# Reading a nanobody interface through its substitutions

The target is a ubiquinol-cytochrome c chaperone domain-containing protein from Rhodospirillales: MPFSRFFKRRRFDDAANALYVALVEQSRQPAFYRDLGVADTLEGRYDMIILHAYMLFRRLGKGDDGGLRELSQETFDFMFNDMDQNLREMGVTDTGIGKRVQRMAEAFYGRTAAYDKALGQGGRALQQALGRNLYQGVMVPAETEDRMAAYVLAQMAHLDTIADATLLTGQITFIPLAE

The starting binder is a nanobody: QVQLVESGGGLVQPGGSLRLSCAASGFRFLLSAMNWVRQPPGKGLEWVSGILPNGDKTTYADSVEGRFTIIRDNDKKMVYLQMTSLKTEDTAVYYCAKDRYSSSSKFGNLDDLDSEGQGTQVTVSS

This is the structural model for those sequences.
């Protein structure tokens, strides 16, 4: 009751849905799996969603409009609602869903923290974080890790060029892997 | 429906200790930063402490740092506030509160909180 006096926040349901769809579509581009060695498994596909969500949330956190913070939260909520729904469609029980969502949340927070730390360190830290968090310790050629790191850096630079007003519509595009 | 139920308050002498508990249900507790706030008699709400969803970072108001510890148990969906070296100025109703922002949590801003329990009274008096 004491906090019930808070005024209503702006709603970005359509924009959040559009952002989530865009990040999922980009994370599923076949070249990541065919050419960059990402495992084409539920875990590898989820790790790609985490990587793209991280880049998007990092960009949304840079903006000055308080609507971007709300949009970021609504996009986050869509992501975990979709995960819950996918597990139910796979036949996971209500008790199993709770444990699975818990593990997915732990993975999300752990991996995004690792990427953020790696970007602050510079050098080859990003490649090392990708090796542990995207490639899950499976050996890939160093050239492959370098290409993935270059993609991540180029994508973050691209996202930085998008105006706050455009982000608030949810109508954005990711740049493709290695045209 | 979000539910937060605080307990563990009471009357204690200065220098004493109490542990407050908060039982959470009806929302994605594992995705939520959690906070303690308090309302001293005749005063507005003040933020006391916060903890990230995974528990990796805790923060405290200057007035309680070193004396209070926030803890979460994600398996039991519980938040605790361990209070030691209590002072008369710690007298307040203490509320457990859910942060609205899971993806960009910042602490210390009451406007970020969107749900709270009924509170538990802490009275520090000789």
């Amino acid at each position: 009751m004491p906090f019930s006096r808070f005024f209503k926040r702006r709603r970005f349901d359509d924009a959040a849905n559009a952002l989530y769809v865009a990040l999922v579509e980009q994370s599923r581009q076949p070249a990541f799996y065919r050419d960059l060695g990402v495992a084409d498994t539920l875990e590898g596909r989820y790790d790609m969603i985490i990587l793209h969500a991280y880049m998007l949330f990092r960009r949304l956190g840079k903006g000055d409009d308080g609507g971007l913070r709300e949009l970021s939260q609504e996009t986050f909520d869509f992501m975990f609602n979709d995960m819950d729904q996918n597990l139910r469609e796979m036949g996971v029980t209500d008790t199993g869903i709770g444990k699975r969502v818990q593990r997915m949340a732990e993975a999300f927070y752990g991996r995004t923290a690792a990427y953020d730390k790696a970007l602050g360190q510079g050098g080859r830290a990003l490649q090392q974080a990708l090796g542990r968090n995207l490639y899950q310790g499976v050996m890939v050629p160093a050239e492959t890790e370098d290409r993935m790191a270059a993609y991540v850096l180029a994508q973050m630079a691209h996202l930085d060029t998008i105006a706050d007003a455009t982000l608030l519509t949810g109508q954005i595009t990711f740049i493709p892997l290695a045209e | 429906q979000v539910q937060l139920v605080e307990s563990g308050g009471g009357l204690v002498q200065p220098g004493g200790s109490l542990r407050l508990s908060c039982a959470a249900s009806g929302f994605r507790f594992l995705l939520s930063a959690m906070n303690w706030v308090r309302q001293p008699p005749g005063k507005g709400l003040e933020w006391v402490s916060g903890i990230l969803p995974n528990g990796d970072k805790t923060t405290y108001a200057d007035s309680v740092e070193g004396r209070f510890t926030i803890i979460r148990d994600n398996d039991k969906k519980m938040v605790y506030l361990q209070m030691t070296s209590l002072k008369t100025e710690d007298t307040a109703v203490y509320y457990c509160a859910k942060d609205r922002y899971s993806s960009s949590s910042k602490f210390g801003n009451l406007d970020d909180l969107d749900s709270e329990g009924q509170g538990t009274q802490v009275t520090v008096s000789s």

Numbering is sequential along each chain and follows no antibody scheme. Every structure and outcome here is computed, and none is measured.

The site is mostly helical. The target's Arg69, Glu70 and Gln73 form a polar patch, met by the binder's long third loop. Nearby, the target's Phe76, Phe80, Ala105 and Tyr109 offer a more hydrophobic surface, while its N-terminal loop presents Phe3. Each mutant is built on, and compared with, the best design so far, called the baseline.

## 1. Leu31Tyr + Arg100Gln

Relative to the baseline, Leu31Tyr + Arg100Gln is predicted to bind far worse. The binder's Leu31 nestles among the target's Phe76, Phe80 and Ala105, with a backbone hydrogen bond to Tyr109. Binder Arg100 forms a salt bridge with target Glu70, despite lying near the target's like-charged Arg9 and Arg11. Tyrosine may be too bulky, and glutamine cannot keep the bridge. The mutant has no reliable modelled position, and either substitution could be responsible.

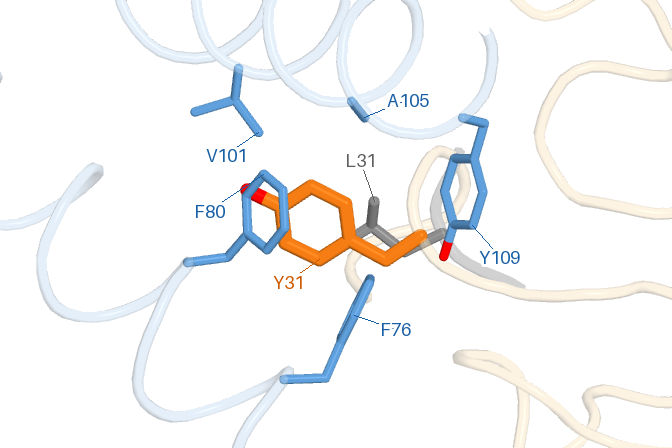
Leu31Tyr, with the old side chain gray and the new one orange, beside target Phe76, Phe80, Val101, Ala105 and Tyr109 in blue. Each close-up shows one of several predicted models, with close polar atoms joined by dashes; the text follows the consensus of the predictions, so the two can differ.

## 2. Lys106Asp

Once Lys106Asp is introduced, the nanobody becomes a weaker binder in the prediction. Its Lys106 only grazes the target's Arg69. An acid might seem a better neighbour for arginine, yet the mutant cannot be placed with confidence, and the contacts do not explain the loss.

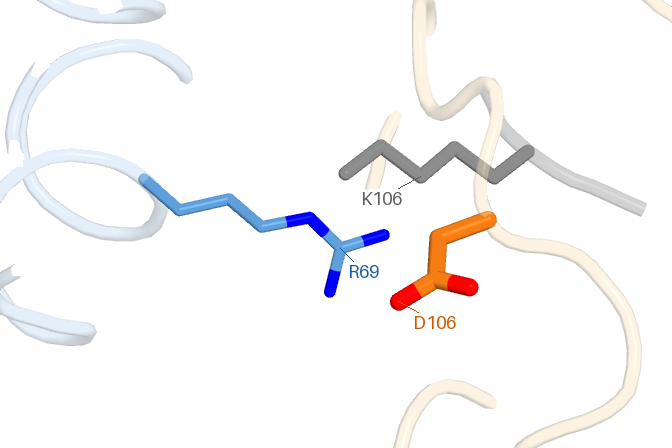
Lys106Asp beside the target's Arg69.

## 3. Leu31Asp + Leu113Ile

In the case of Leu31Asp + Leu113Ile, predicted binding suffers greatly. No dependable complex emerges. Aspartate would bring a charge against the target's Phe76 and Phe80, where shedding water is costly. That seems more disruptive than exchanging leucine for its isomer beside target Phe3, although this pair does not separate the effects.

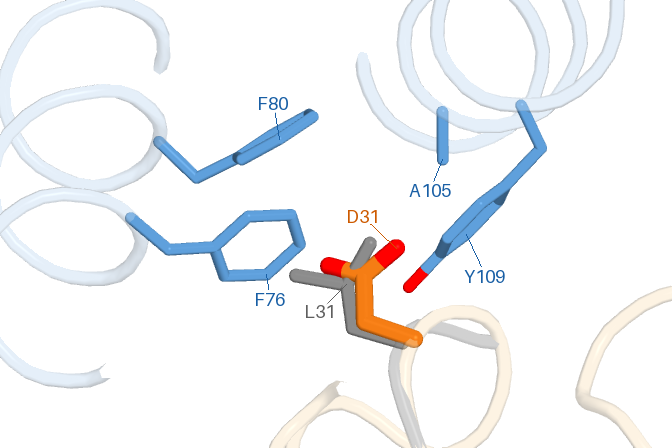
Leu31Asp laid onto the baseline's pose, with target Phe76, Phe80, Ala105 and Tyr109.

## 4. Leu31Ala

With Leu31Ala, the binder is expected to hold the target far less tightly. Its placement becomes uncertain, and here position 31 alone is responsible. Alanine is nonpolar, but its methyl group probably cannot reach across the target's Phe76 and Phe80 as leucine does.

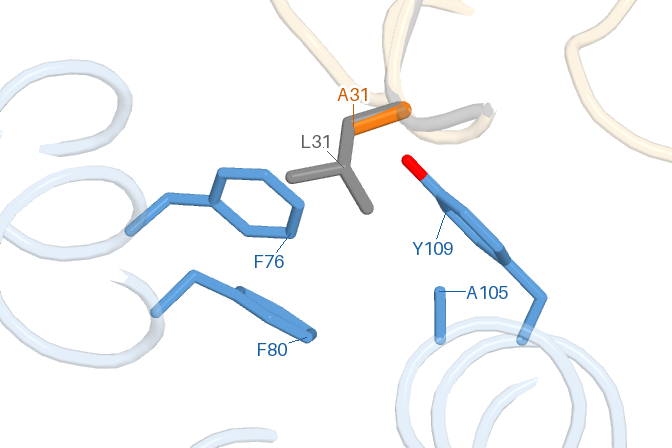
Leu31Ala overlaid on the baseline's pose, near target Phe76, Phe80, Ala105 and Tyr109.

## 5. Leu30Val + Ser104Asn

Consider Leu30Val + Ser104Asn. It is predicted to help binding. The binder's Val30 keeps leucine's contact with target Gln102 and adds Ala105, so the compact side chain may sit better against this helix. Binder Asn104 retains a backbone hydrogen bond to target Arg69 but lacks serine's side-chain bond.

Elsewhere, the binder's Asp75 and Ser102 gain hydrogen bonds to the target's Gln102 and Gln73, respectively, while binder Ser103 lets go of target Ser72, Gln73 and Phe76. Neither substitution can take sole credit, and both enter the baseline.

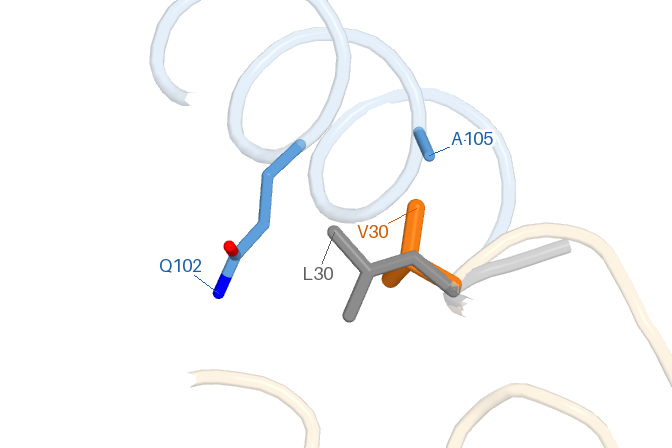
Leu30Val with the target's Gln102 and Ala105.

## 6. Tyr101Val + Lys106Ser

Relative to the baseline, Tyr101Val + Lys106Ser is computed to bind much worse. The binder's Tyr101 lies across target Arg69, Glu70 and Gln73, and binder Lys106 now rests against that arginine despite their like charges. Shortening both plausibly removes useful packing, though the mutant yields no trustworthy arrangement to inspect.

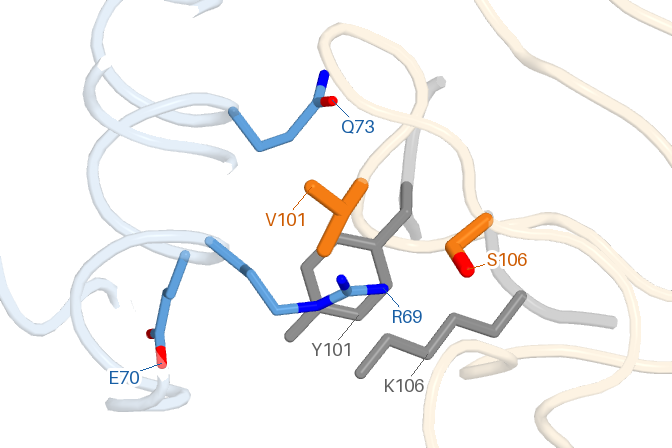
Tyr101Val + Lys106Ser with target Arg69, Glu70 and Gln73.

## 7. Tyr101Asp

Once Tyr101Asp is introduced, modelled binding becomes far weaker. Aspartate only brushes the target's Arg69 and Gln73 and loses Glu70, which may repel it. The binder's Ser102 and Ser103 find new contacts, but its Asn104 and Lys106 lose their hold on target Arg69. Even a polar patch can apparently favor a broad ring over a small charged group.

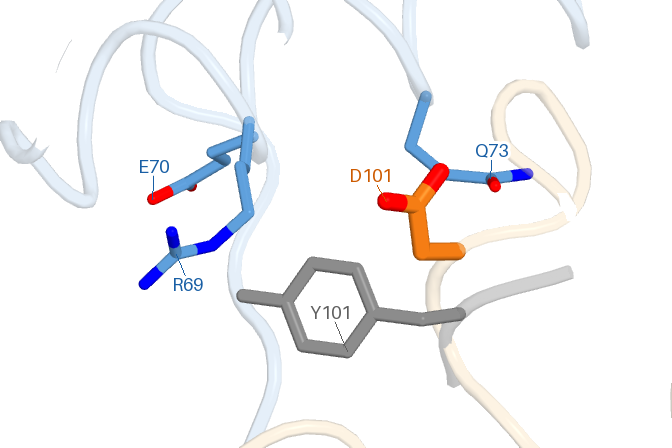
Tyr101Asp facing target Arg69, Glu70 and Gln73.

## 8. Ser102Ile

With Ser102Ile, the binder is predicted to bind much less tightly. Its Ser102 hydrogen-bonds to target Gln73 through both backbone and side chain, and touches target Phe76. Isoleucine removes the hydroxyl and adds branched bulk, either of which could explain why no convincing complex is found.

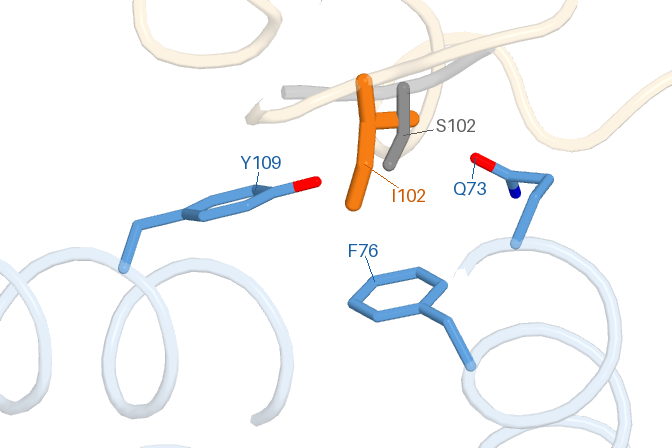
Ser102Ile among target Gln73, Phe76 and Tyr109.

## 9. Leu113Val

As for Leu113Val, predicted binding improves. Both side chains lie against the target's Phe3, so the local contact does not explain the gain. The smaller valine may let the binder settle differently: its Val30 backbone gains a hydrogen bond to target Tyr109, and its Glu116 gains one to the backbone of target Phe3, while its Leu31 leaves target Ala105. Val113 joins the baseline.

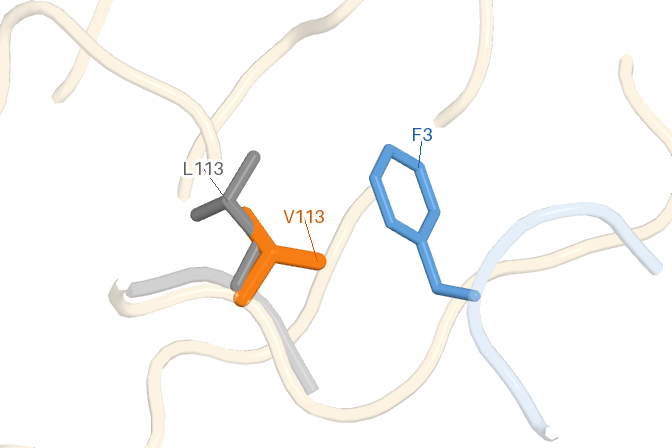
Leu113Val beside the target's Phe3.

## 10. Asn54Thr + Tyr101Ser

Take Asn54Thr + Tyr101Ser. It severely hurts computed binding, leaving the binder's position unresolved. In the baseline, binder Asn54 touches target Tyr109, while binder Tyr101 covers the polar patch. Losing the ring would fit the earlier results at 101, but threonine may also contribute.

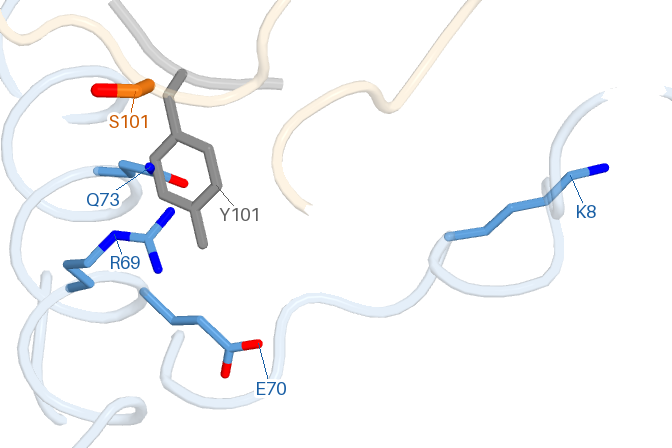
Tyr101Ser with target Lys8, Arg69, Glu70 and Gln73.

## 11. Asp112Val

Relative to the baseline, Asp112Val is expected to bind far worse. The binder's Asp112 makes a salt bridge with the target's Arg69, which valine cannot do, and the mutant has no well-defined placement. Set beside Lys106Asp, this suggests that an acid near that arginine helps only when suitably positioned.

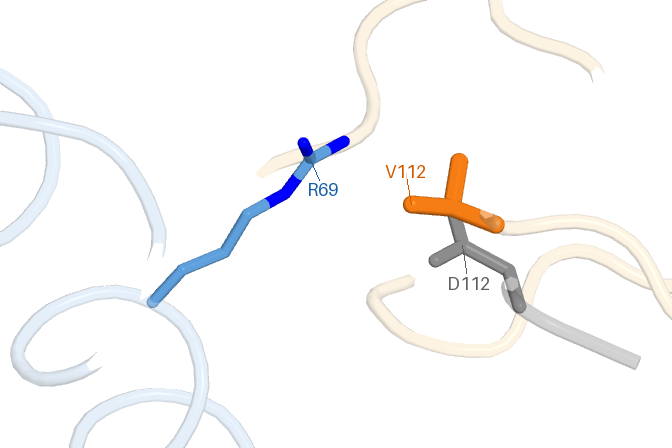
Asp112Val next to the target's Arg69.

## 12. Leu31Tyr + Val113Leu

Once Leu31Tyr + Val113Leu is introduced, the nanobody is predicted to be a far weaker binder. No reliable complex appears. Restoring leucine at 113 merely returns to mutant 5, which has a defined interface, so the binder's Tyr31 is the likely main cause. Its rigid, hydroxyl-tipped ring may fit poorly against target Phe76 and Phe80.

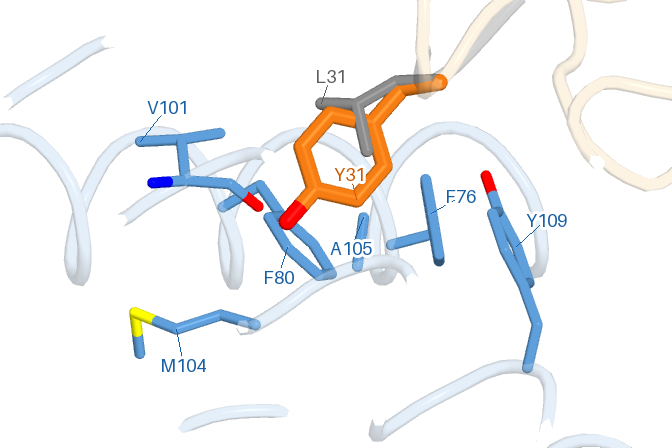
Leu31Tyr laid onto the baseline's pose, with target Phe76, Phe80, Val101, Met104, Ala105 and Tyr109.

## 13. Leu31Gly

In the case of Leu31Gly, modelled binding suffers heavily, and the binder cannot be positioned reliably. Glycine offers no side chain to the target's Phe76 and Phe80 and may also loosen the loop. As with alanine, lost hydrophobic packing is the simplest reading.

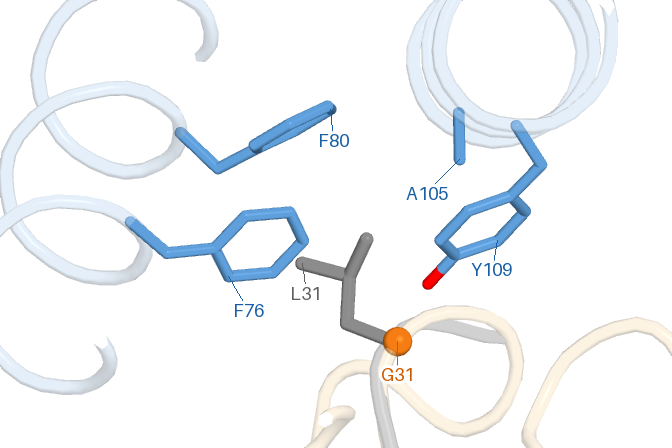
Leu31Gly superimposed on the baseline's pose, with target Phe76, Phe80, Ala105 and Tyr109.

## 14. Ser103Met

With Ser103Met, the binder is predicted to grip the target more tightly. Its Ser103 scarcely reaches target Tyr109, whereas methionine lies against it. A long, flexible, sulfur-containing side chain suits an aromatic ring, which may outweigh binder Glu116 losing its contact with target Pro2 and its hydrogen bond to target Phe3. Met103 is carried forward.

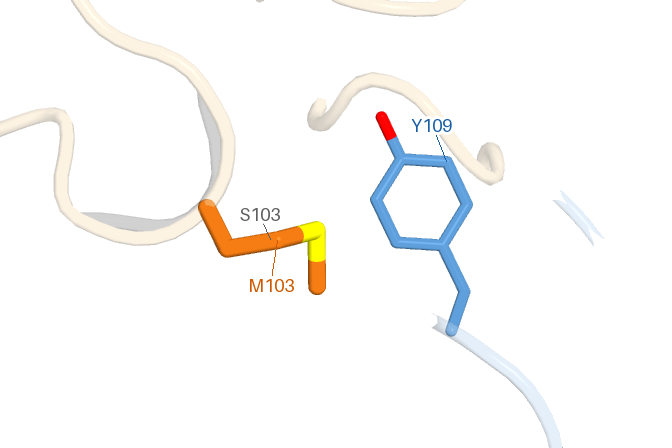
Ser103Met beside the target's Tyr109.

## 15. Pro53Trp + Ser105Trp

Let's talk about Pro53Trp + Ser105Trp. It is predicted to hurt binding. Binder Trp53 keeps proline's contact with target Tyr109 and adds Glu106. Binder Trp105 also meets that tyrosine, whereas serine only skims target Arg69.

The binder's Ser102 and Met103 gain contacts too, but its Val30 loses target Ala105 and Tyr109, and its Asn54 also loses Tyr109. The large rings may displace better-fitting neighbours, though their separate effects are unknown. The baseline stays unchanged.

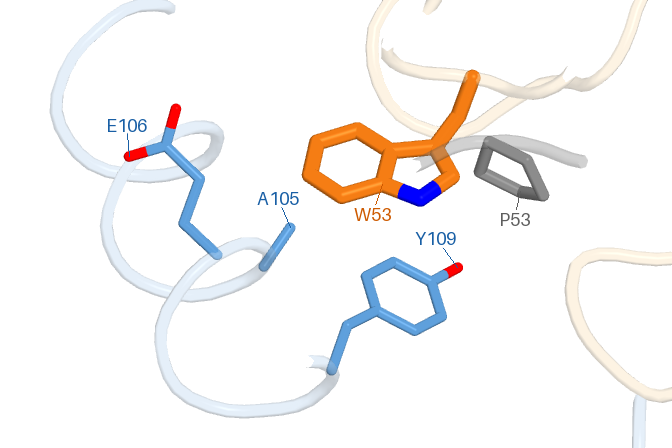
Pro53Trp with target Ala105, Glu106 and Tyr109.

## What this target wants from a binder

The best design carries Leu30Val + Ser103Met + Ser104Asn + Leu113Val and is predicted to bind far better than the start: QVQLVESGGGLVQPGGSLRLSCAASGFRFVLSAMNWVRQPPGKGLEWVSGILPNGDKTTYADSVEGRFTIIRDNDKKMVYLQMTSLKTEDTAVYYCAKDRYSMNSKFGNLDDVDSEGQGTQVTVSS

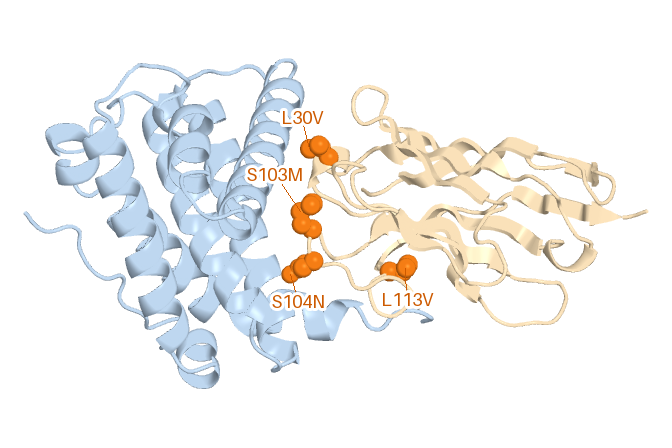
The whole final complex, with the target pale blue, the binder pale orange and the side chains that differ from the start as orange spheres.

The predictions favor keeping four binder residues. Leu31 supplies a medium-sized aliphatic group for target Phe76 and Phe80. Tyr101 spreads an aromatic ring over target Arg69, Glu70 and Gln73. Ser102 offers a small hydrogen-bonding residue to target Gln73, and Asp112 pairs an acid with target Arg69.

Around these, they favor moderate hydrophobic side chains on the binder: methionine at 103 against target Tyr109, and valine at 113 against target Phe3. The binder's Val30 and Asn104 are supported only as a pair.

They disfavor shrinking, charging or enlarging binder position 31, removing the ring at 101, and placing branched hydrophobic residues at 102 or 112. An acid at 106 and paired tryptophans at 53 and 105 also lower predicted binding, so neither opposite charge nor added bulk is enough without a good fit.